Side-chain replacements in a nanobody against a DUF982 protein

The target was a DUF982 domain-containing protein from Mesorhizobium soli.

Target sequence: MTNKRFEQPIAIFVGLGFPRNVDNVWEAYEALVEWNGNRGPMHLMALNLCRNALTNDADIKAAYIAFRAFARSRGILVPDPISGSTMEAAEEWLAA

Starting nanobody, numbered sequentially rather than by an antibody scheme: EVQLVESGGGLVQAGGSLRLSCVASGITISNLIMAWYRQPPGNERDWVATIYGGVTIYADSVKGRFTVSRDNAKNTLYLQMNSLEPEDTATYYCWDNTNRIWGQGTLVTVSS

Modelled complex:
């Protein structure tokens, strides 16, 4: 369970908006297997790349990037942690 | 029979560019998850890049320098390698992730 860790956790929204950290390949794979939403090309790529990484450390970086892209594509990716002010983040969103 | 055949490897000086090709036969790669891996001499296989549909992802060590692309009419996967460094020296392999098929590999040697 603690093996196959990502260099940085991937935070995602679960259920009614509670953030959850995905810390390793196993957690990412489990989330993809249990996914009840749309299963398109991004889901398939992330699922396969995470499966590869379960048995090969050389594939962990690919799994990380693919899962993060999946989460972004489904609107569940929590934005990168902000070390500064939340006001700066709010201004960025309003300016978009 | 399904085959992936890489070409385009060779000797290049640091700072140079190469384009690798991976020609597929026996399968159509347009809707497959395809990747490039590399194996430096005496080291383990290392992931380089993956492409599926319109999505591409890259290892941090090559991002901004390498570009993976696909020509569906030629059933060919490409890896454009720019700003090559000696650390990029490796045998490069085309990988069909969907069907789990490796190519034969093509050697890239980057001299300083």
């Amino acid at each position: 369970m603690t093996n196959k860790r990502f260099e940085q956790p991937i935070a995602i929204f679960v259920g009614l908006g509670f953030p959850r950290n995905v810390d390793n390949v196993w957690e990412a794979y489990e989330a993809l297997v249990e996914w009840n939403g749309n299963r398109g090309p991004m889901h398939l790529m992330a699922l396969n790349l995470c499966r590869n990484a379960l048995t090969n450390d050389a594939d962990i970086k690919a799994a990380y990037i693919a899962f993060r892209a999946f989460a972004r594509s489904r609107g569940i990716l929590v934005p990168d942690p902000i070390s500064g002010s939340t006001m700066e983040a709010a201004e960025e969103w309003l300016a978009a | 029979e399904v085959q992936l055949v890489e070409s385009g490897g060779g000797l290049v000086q640091a700072g140079g560019s190469l384009r690798l090709s991976c020609v597929a036969s026996g399968i159509t790669i347009s809707n497959l998850i395809m990747a490039w891996y590399r194996q430096p001499p005496g080291n383990e296989r290392d992931w380089v890049a993956t492409i599926y549909g319109g999505v591409t992802i890259y290892a941090d060590s090559v991002k901004g320098r390498f570009t993976v692309s696909r020509d569906n009419a030629k059933n060919t996967l490409y890896l454009q390698m720019n700003s090559l460094e000696p650390e990029d020296t490796a045998t490069y392999y085309c990988w069909d992730n969907t069907n789990r098929i490796w190519g034969q590999g093509t050697l890239v040697t980057v001299s300083s």

All structures and binding effects described here were predicted by computer, and none was measured.

1. The double replacement I33F and Y52V ranked worse than the starting design. The binder's I33, in CDR1, had rested against target L44 and N48, while its Y52, in CDR2, had covered target P41, L44 and M45. The variant could not be placed reliably on the target. Crowding by phenylalanine or the loss of the tyrosine ring could each have been responsible.

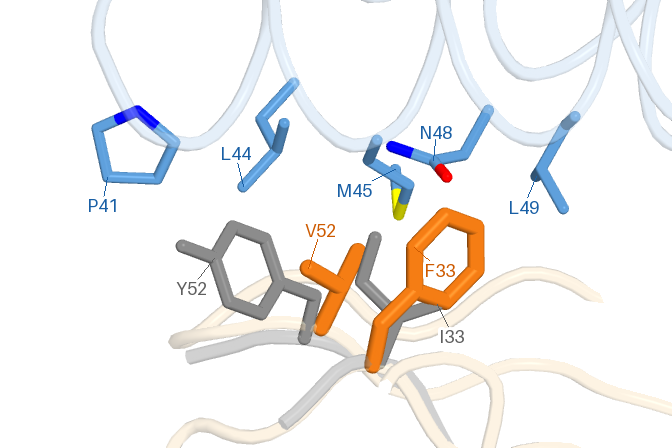
I33F and Y52V laid onto the earlier pose near target P41, L44, M45 and N48, with old side chains in gray, new ones in orange and target residues in blue. In every panel, a dashed line is a polar contact in that particular model; some don't hold up in repeat predictions, and the text doesn't count them.

2. I33Y on its own also ranked worse. A compact aliphatic side chain next to target L44 and N48 gave way to a long aromatic one, and no dependable binding mode emerged. The space beside this target helix may have been poorly shaped for a rigid ring.

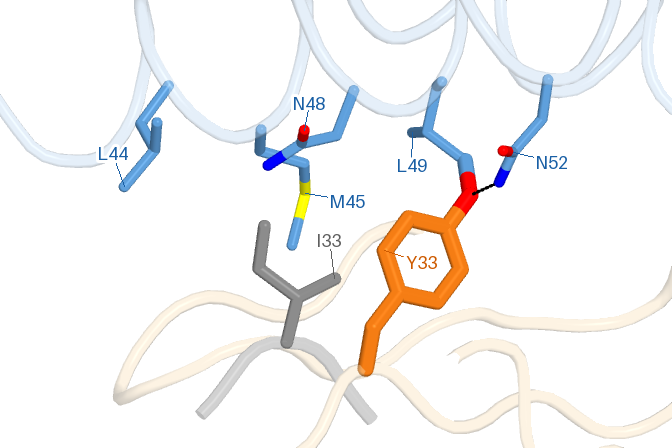
I33Y with target L44, M45, N48 and L49.

3. Y52P ranked far worse, and the position of the binder became uncertain. Proline has too little reach to cover target P41, L44 and M45 as tyrosine had. It also restricts the backbone, so it may have distorted CDR2 as well as removing contact surface.

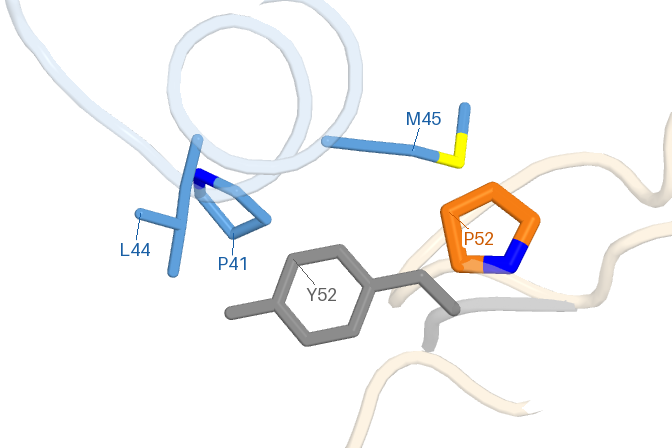
Y52P laid onto the earlier pose, with target P41, L44 and M45.

4. Y52H was expected to hurt binding. Histidine kept an aromatic ring at this position, yet the model gave no trustworthy arrangement of the complex. Its smaller, more polar ring was probably a poorer partner for the nonpolar patch of target P41, L44 and M45.

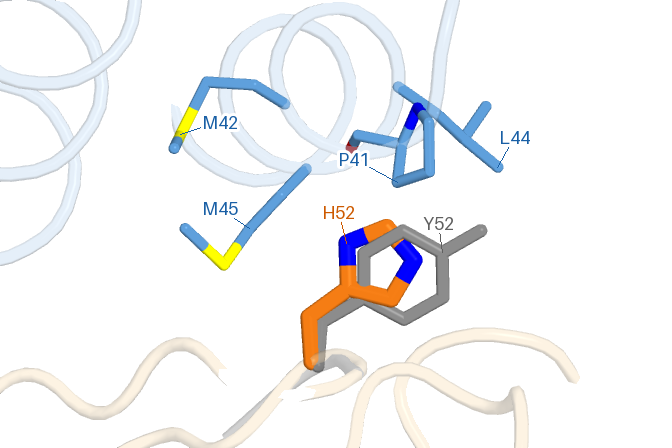
Y52H laid onto the earlier pose, with target P41, M42, L44 and M45.

5. With T50S, in CDR2, the design ranked better. Threonine had pressed against target M45 and L49, whereas serine, which lacks its methyl group, only grazed them. The contacts did not explain the gain, although a smaller residue may have let its neighbors settle more comfortably. S50 was carried forward in the best design so far.

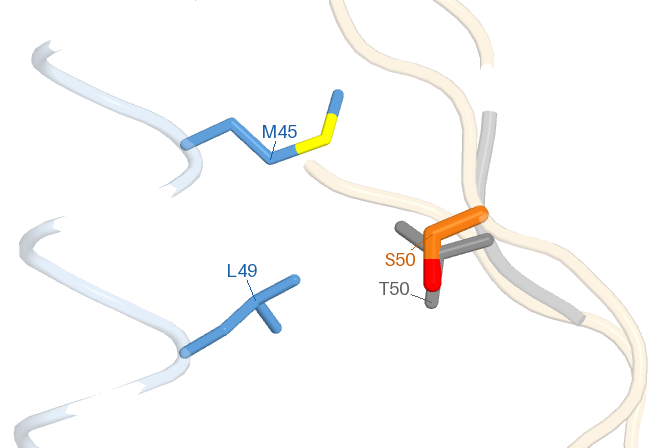
T50S with target M45 and L49.

6. Y52W ranked worse than the best design so far. Tryptophan offered ample nonpolar surface for target P41, L44 and M45, but the variant had no well-defined placement. Since smaller residues had also fared badly, the site seemed to favor the particular size and shape of tyrosine.

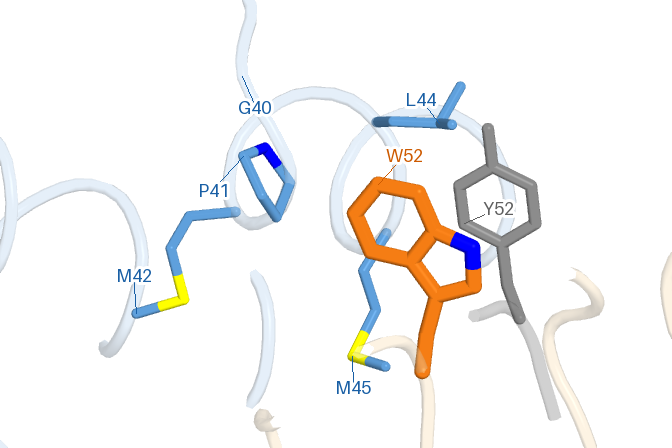
Y52W with target G40, P41, M42, L44 and M45.

7. The replacement I33T was expected to hurt. In the best design so far, I33 lay against target N48, and threonine formed a hydrogen bond to that same residue. A hydroxyl group must give up water to make such a bond, and here the exchange apparently did not repay the loss of isoleucine's nonpolar bulk.

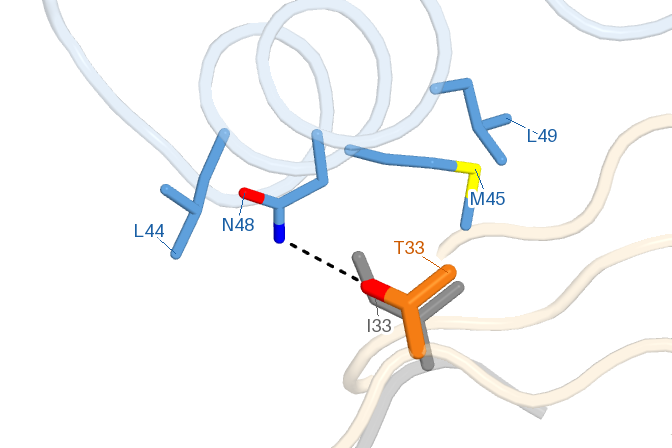
I33T with target L44, M45, N48 and L49.

8. Together, G53Q and V55I in CDR2 ranked better. Glycine had made no lasting contact, while glutamine reached target P41. Isoleucine met the same target residues as valine, P41, M42 and M45, with an extra carbon to offer them. Fuller coverage of this nonpolar patch was a plausible cause, but the credit could not be divided between the replacements. Both were kept.

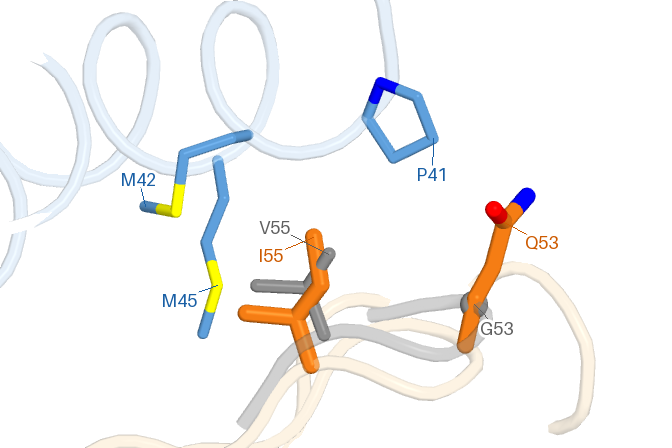
G53Q and V55I with target P41, M42 and M45.

9. I33N ranked far worse. Asparagine could in principle have hydrogen-bonded to target N48, which isoleucine had leaned against, but no reliable complex was predicted. Taken with the threonine and tyrosine results, this suggested that binder position 33 suited a medium-sized aliphatic residue, even beside a polar partner.

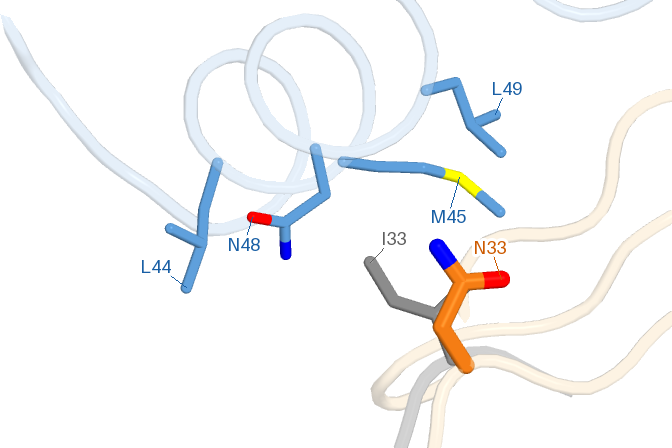
I33N with target L44, M45, N48 and L49.

10. I57L, in CDR2, was expected to help. Isoleucine had been in contact with target M45, I65 and A66, and leucine retained these while adding M42. The two side chains are isomers, so the gain probably came from shape: leucine branches farther from the backbone and may have fitted better between the target helices. L57 became part of the best design so far.

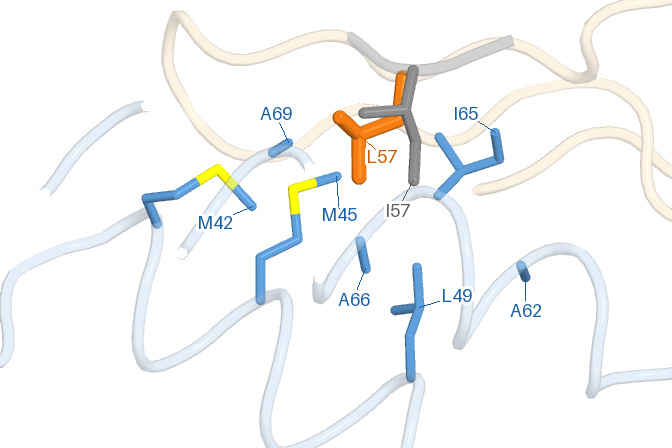
I57L with target M42, M45, I65 and A66 and their neighbors.

11. Combining I33T with L57N gave a variant that ranked far worse and could not be positioned with confidence. The binder had used I33 against target N48, and L57 against target M42, M45, I65 and A66. I33T had already been unfavorable alone. Putting a polar amide into leucine's hydrophobic surroundings probably added to the cost, though L57N was not tested separately.

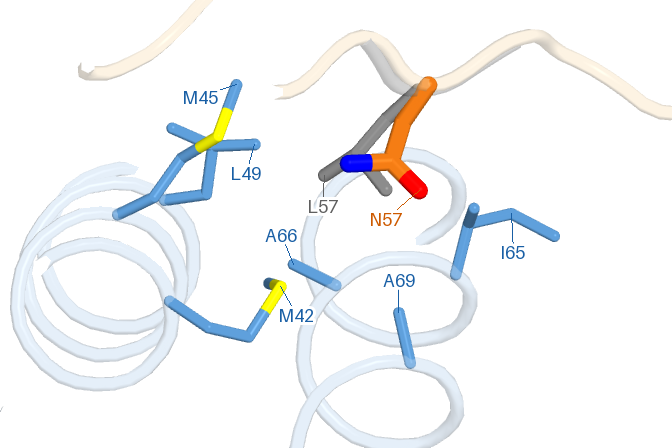
L57N laid onto the earlier pose, with target M42, M45, I65 and A66.

12. In CDR3, N97L ranked far worse. The binder's asparagine had hydrogen-bonded to target N52. Leucine lay against target L49 and N52 but could not make that bond, and elsewhere binder Q53 lost its contact with target P41. The new nonpolar contact appeared to be a poor substitute for a matched polar pair.

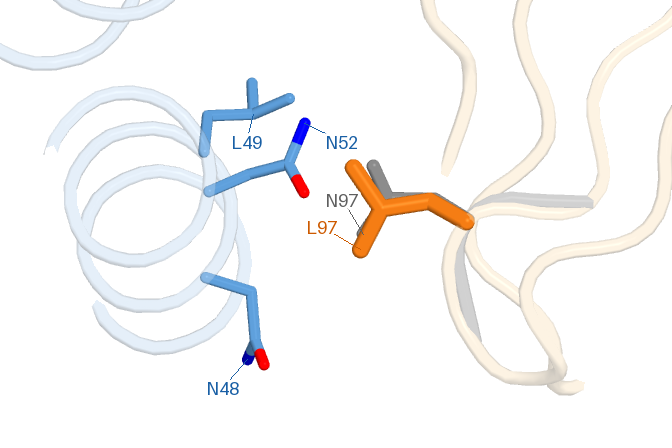
N97L with target N48, L49 and N52.

13. The pair I55V and L57V was expected to hurt. V55 still met target P41, M42 and M45, but V57 only brushed target M42, L49, I65, A66 and A69, where leucine had made firm contacts. Binder I33 gained contact with target M45, while Q53 lost P41. The contacts pointed to valine being too short at position 57, although neither replacement was isolated.

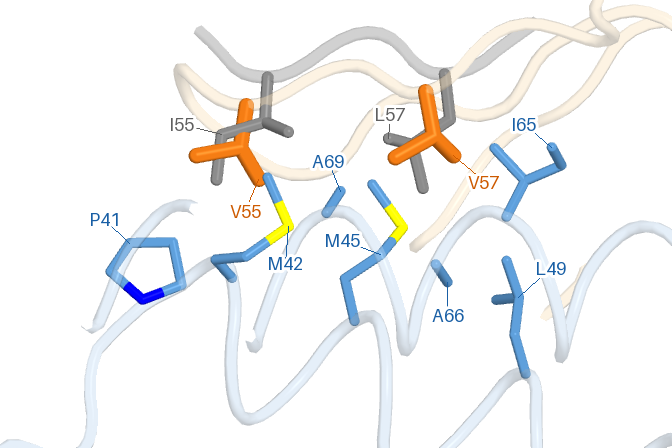
I55V and L57V with target P41, M42, M45, I65 and A66.

14. S50E with Y52I ranked far worse, leaving no dependable model of the complex. Glutamate put a longer, charged side chain where serine had lightly touched target M45 and L49. Isoleucine removed the ring that had covered target P41, L44 and M45. Burying a charge and losing that ring were both plausible penalties, and their shares were unknown.

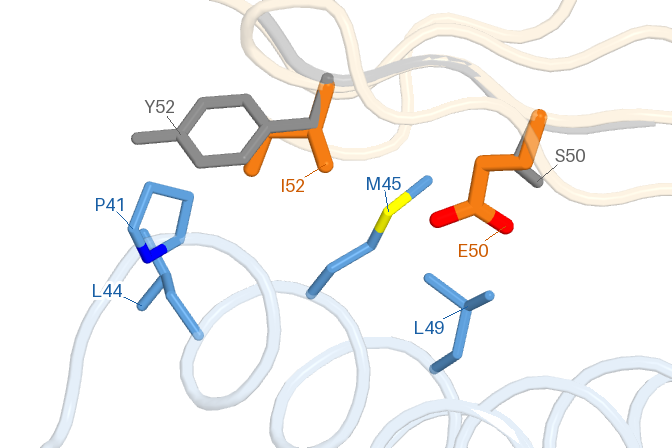
S50E and Y52I laid onto the earlier pose, with target P41, L44, M45 and L49.

15. R100K, in CDR3, ranked about the same as the best design so far. Lysine preserved the hydrogen bond that arginine had made to target N52, although its positive charge came close to that of target R51. Either long hydrogen-bond donor seemed adequate, and any repulsion had little net effect. R100 was retained.

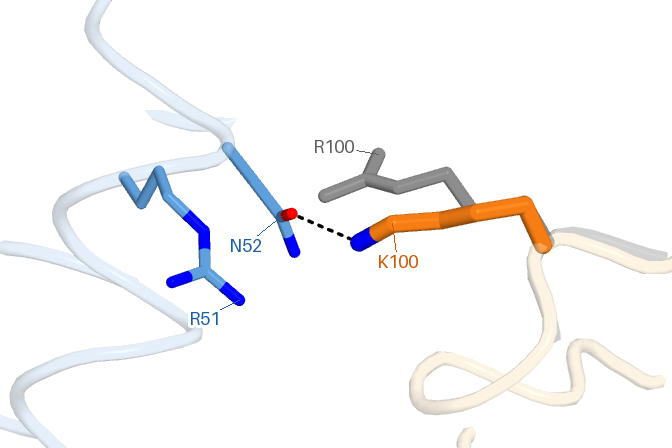
R100K with target R51 and N52.

16. The variant carrying I55V and R100S ranked worse. Valine kept the contacts with target P41, M42 and M45, but serine made no stable contact, so the bond from binder position 100 to target N52 disappeared. Binder I33, W47 and W95 gained contacts with target M45, L49 and N52, respectively. Meanwhile, the salt bridge from binder D46 to target K61 was lost, as was the contact of Q53 with P41. Serine's short reach was a likely factor, but I55V may also have contributed.

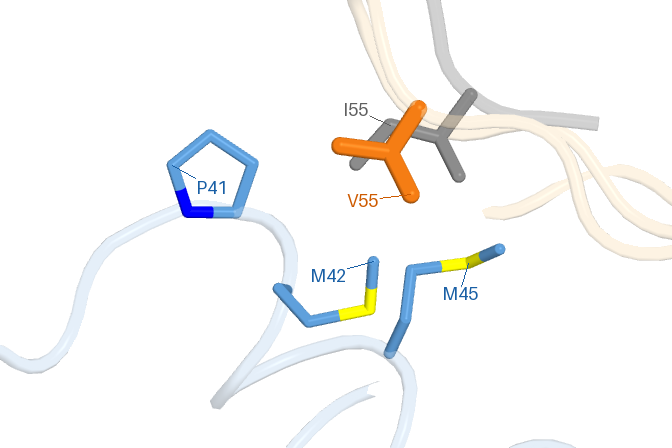
I55V with target P41, M42 and M45.

17. I51L, in CDR2, left the ranking essentially unchanged. Both isoleucine and leucine made only glancing contact with target M45, so their different shapes probably mattered little. The salt bridge between binder D46 and target K61 disappeared here too, which suggested that it was not essential. The best design so far kept I51.

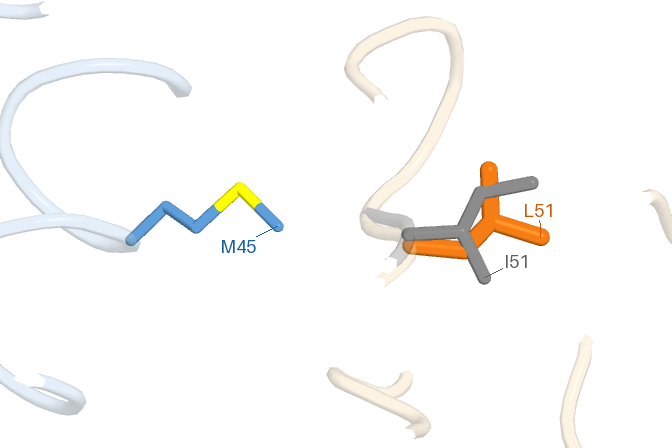
I51L with target M45.

18. S50D together with L57V ranked far worse, and the binder adopted a different pose. Serine had sat lightly against target M45 and L49, whereas aspartate formed a hydrogen bond to target Y29 and a salt bridge with target R51. V57 only skimmed R51, having left leucine's site at target M42, M45, I65 and A66. A charge beside nonpolar residues and a shorter side chain at 57 may both have disfavored the original pose. The new polar bonds evidently did not compensate.

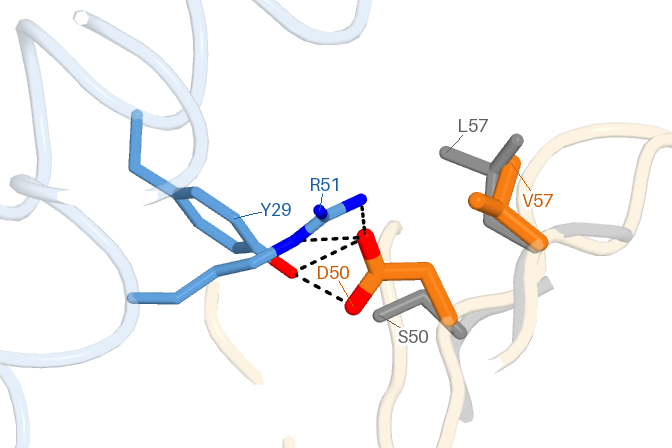
S50D and L57V with target Y29 and R51, with the old binder laid onto the new pose.

19. N97T was expected to hurt. The hydrogen bond to target N52 was lost, and threonine made only faint contact with target L49 and N52, while binder I33 gained contact with target M45. As with leucine at this position, the result suggested that asparagine's amide had the right reach and geometry for its partner, and that polarity alone was not enough.

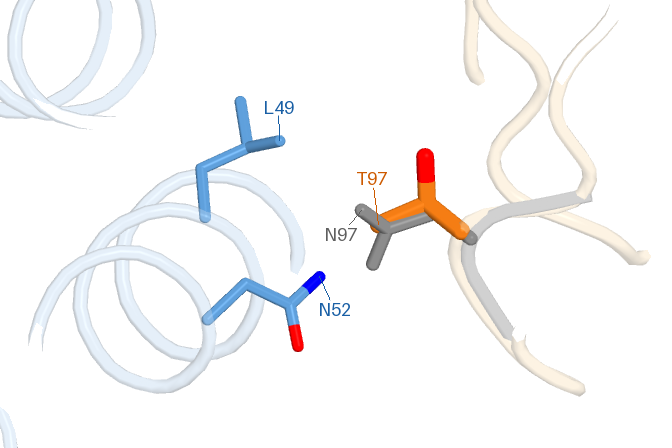
N97T with target L49 and N52, with the old binder laid onto the new pose.

The best design overall came from variant 10 and carried T50S, G53Q, V55I and I57L, all in CDR2. It ranked far better than the starting design, and its interface was predicted with confidence.

Final sequence: EVQLVESGGGLVQAGGSLRLSCVASGITISNLIMAWYRQPPGNERDWVASIYQGITLYADSVKGRFTVSRDNAKNTLYLQMNSLEPEDTATYYCWDNTNRIWGQGTLVTVSS

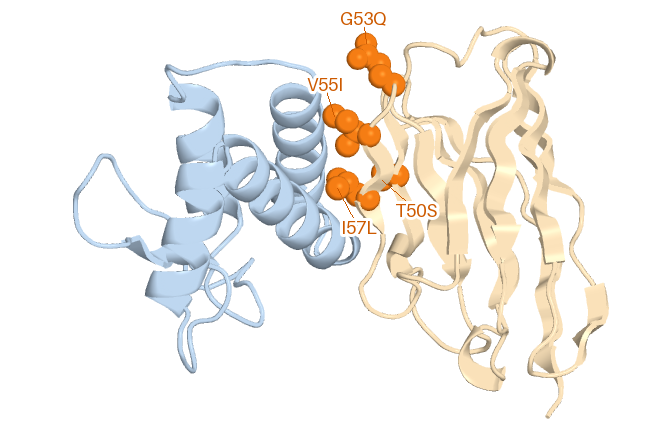
The final complex, with the target in pale blue, the binder in pale orange and the side chains that differ from the start as orange spheres.

For this target, the predictions favored a closely fitted nonpolar surface over a largely hydrophobic helical face. Binder Y52 covered target P41, L44 and M45, and no replacement tried there matched it. Leucine was preferred at binder position 57, against target M42, M45, I65 and A66, and isoleucine at 33, beside target N48. Q53 and I55 were favored as a pair around target P41, M42 and M45. Position 50 did best with a small, uncharged serine.

Polar contacts completed the modelled interface. Target N52 was best served by asparagine at binder position 97 and a long donor, arginine or lysine, at 100. In the framework, W47 lay against target K61, A62 and I65, Y37 hydrogen-bonded to target D59, and D46 formed a salt bridge with K61, although none of these binder residues was varied.

The predictions argued against aromatic or polar residues at binder position 33, and against giving up Y52 or N97. Acidic residues at 50, shorter or polar ones at 57 and serine at 100 also looked unfavorable, though each was seen only alongside another replacement.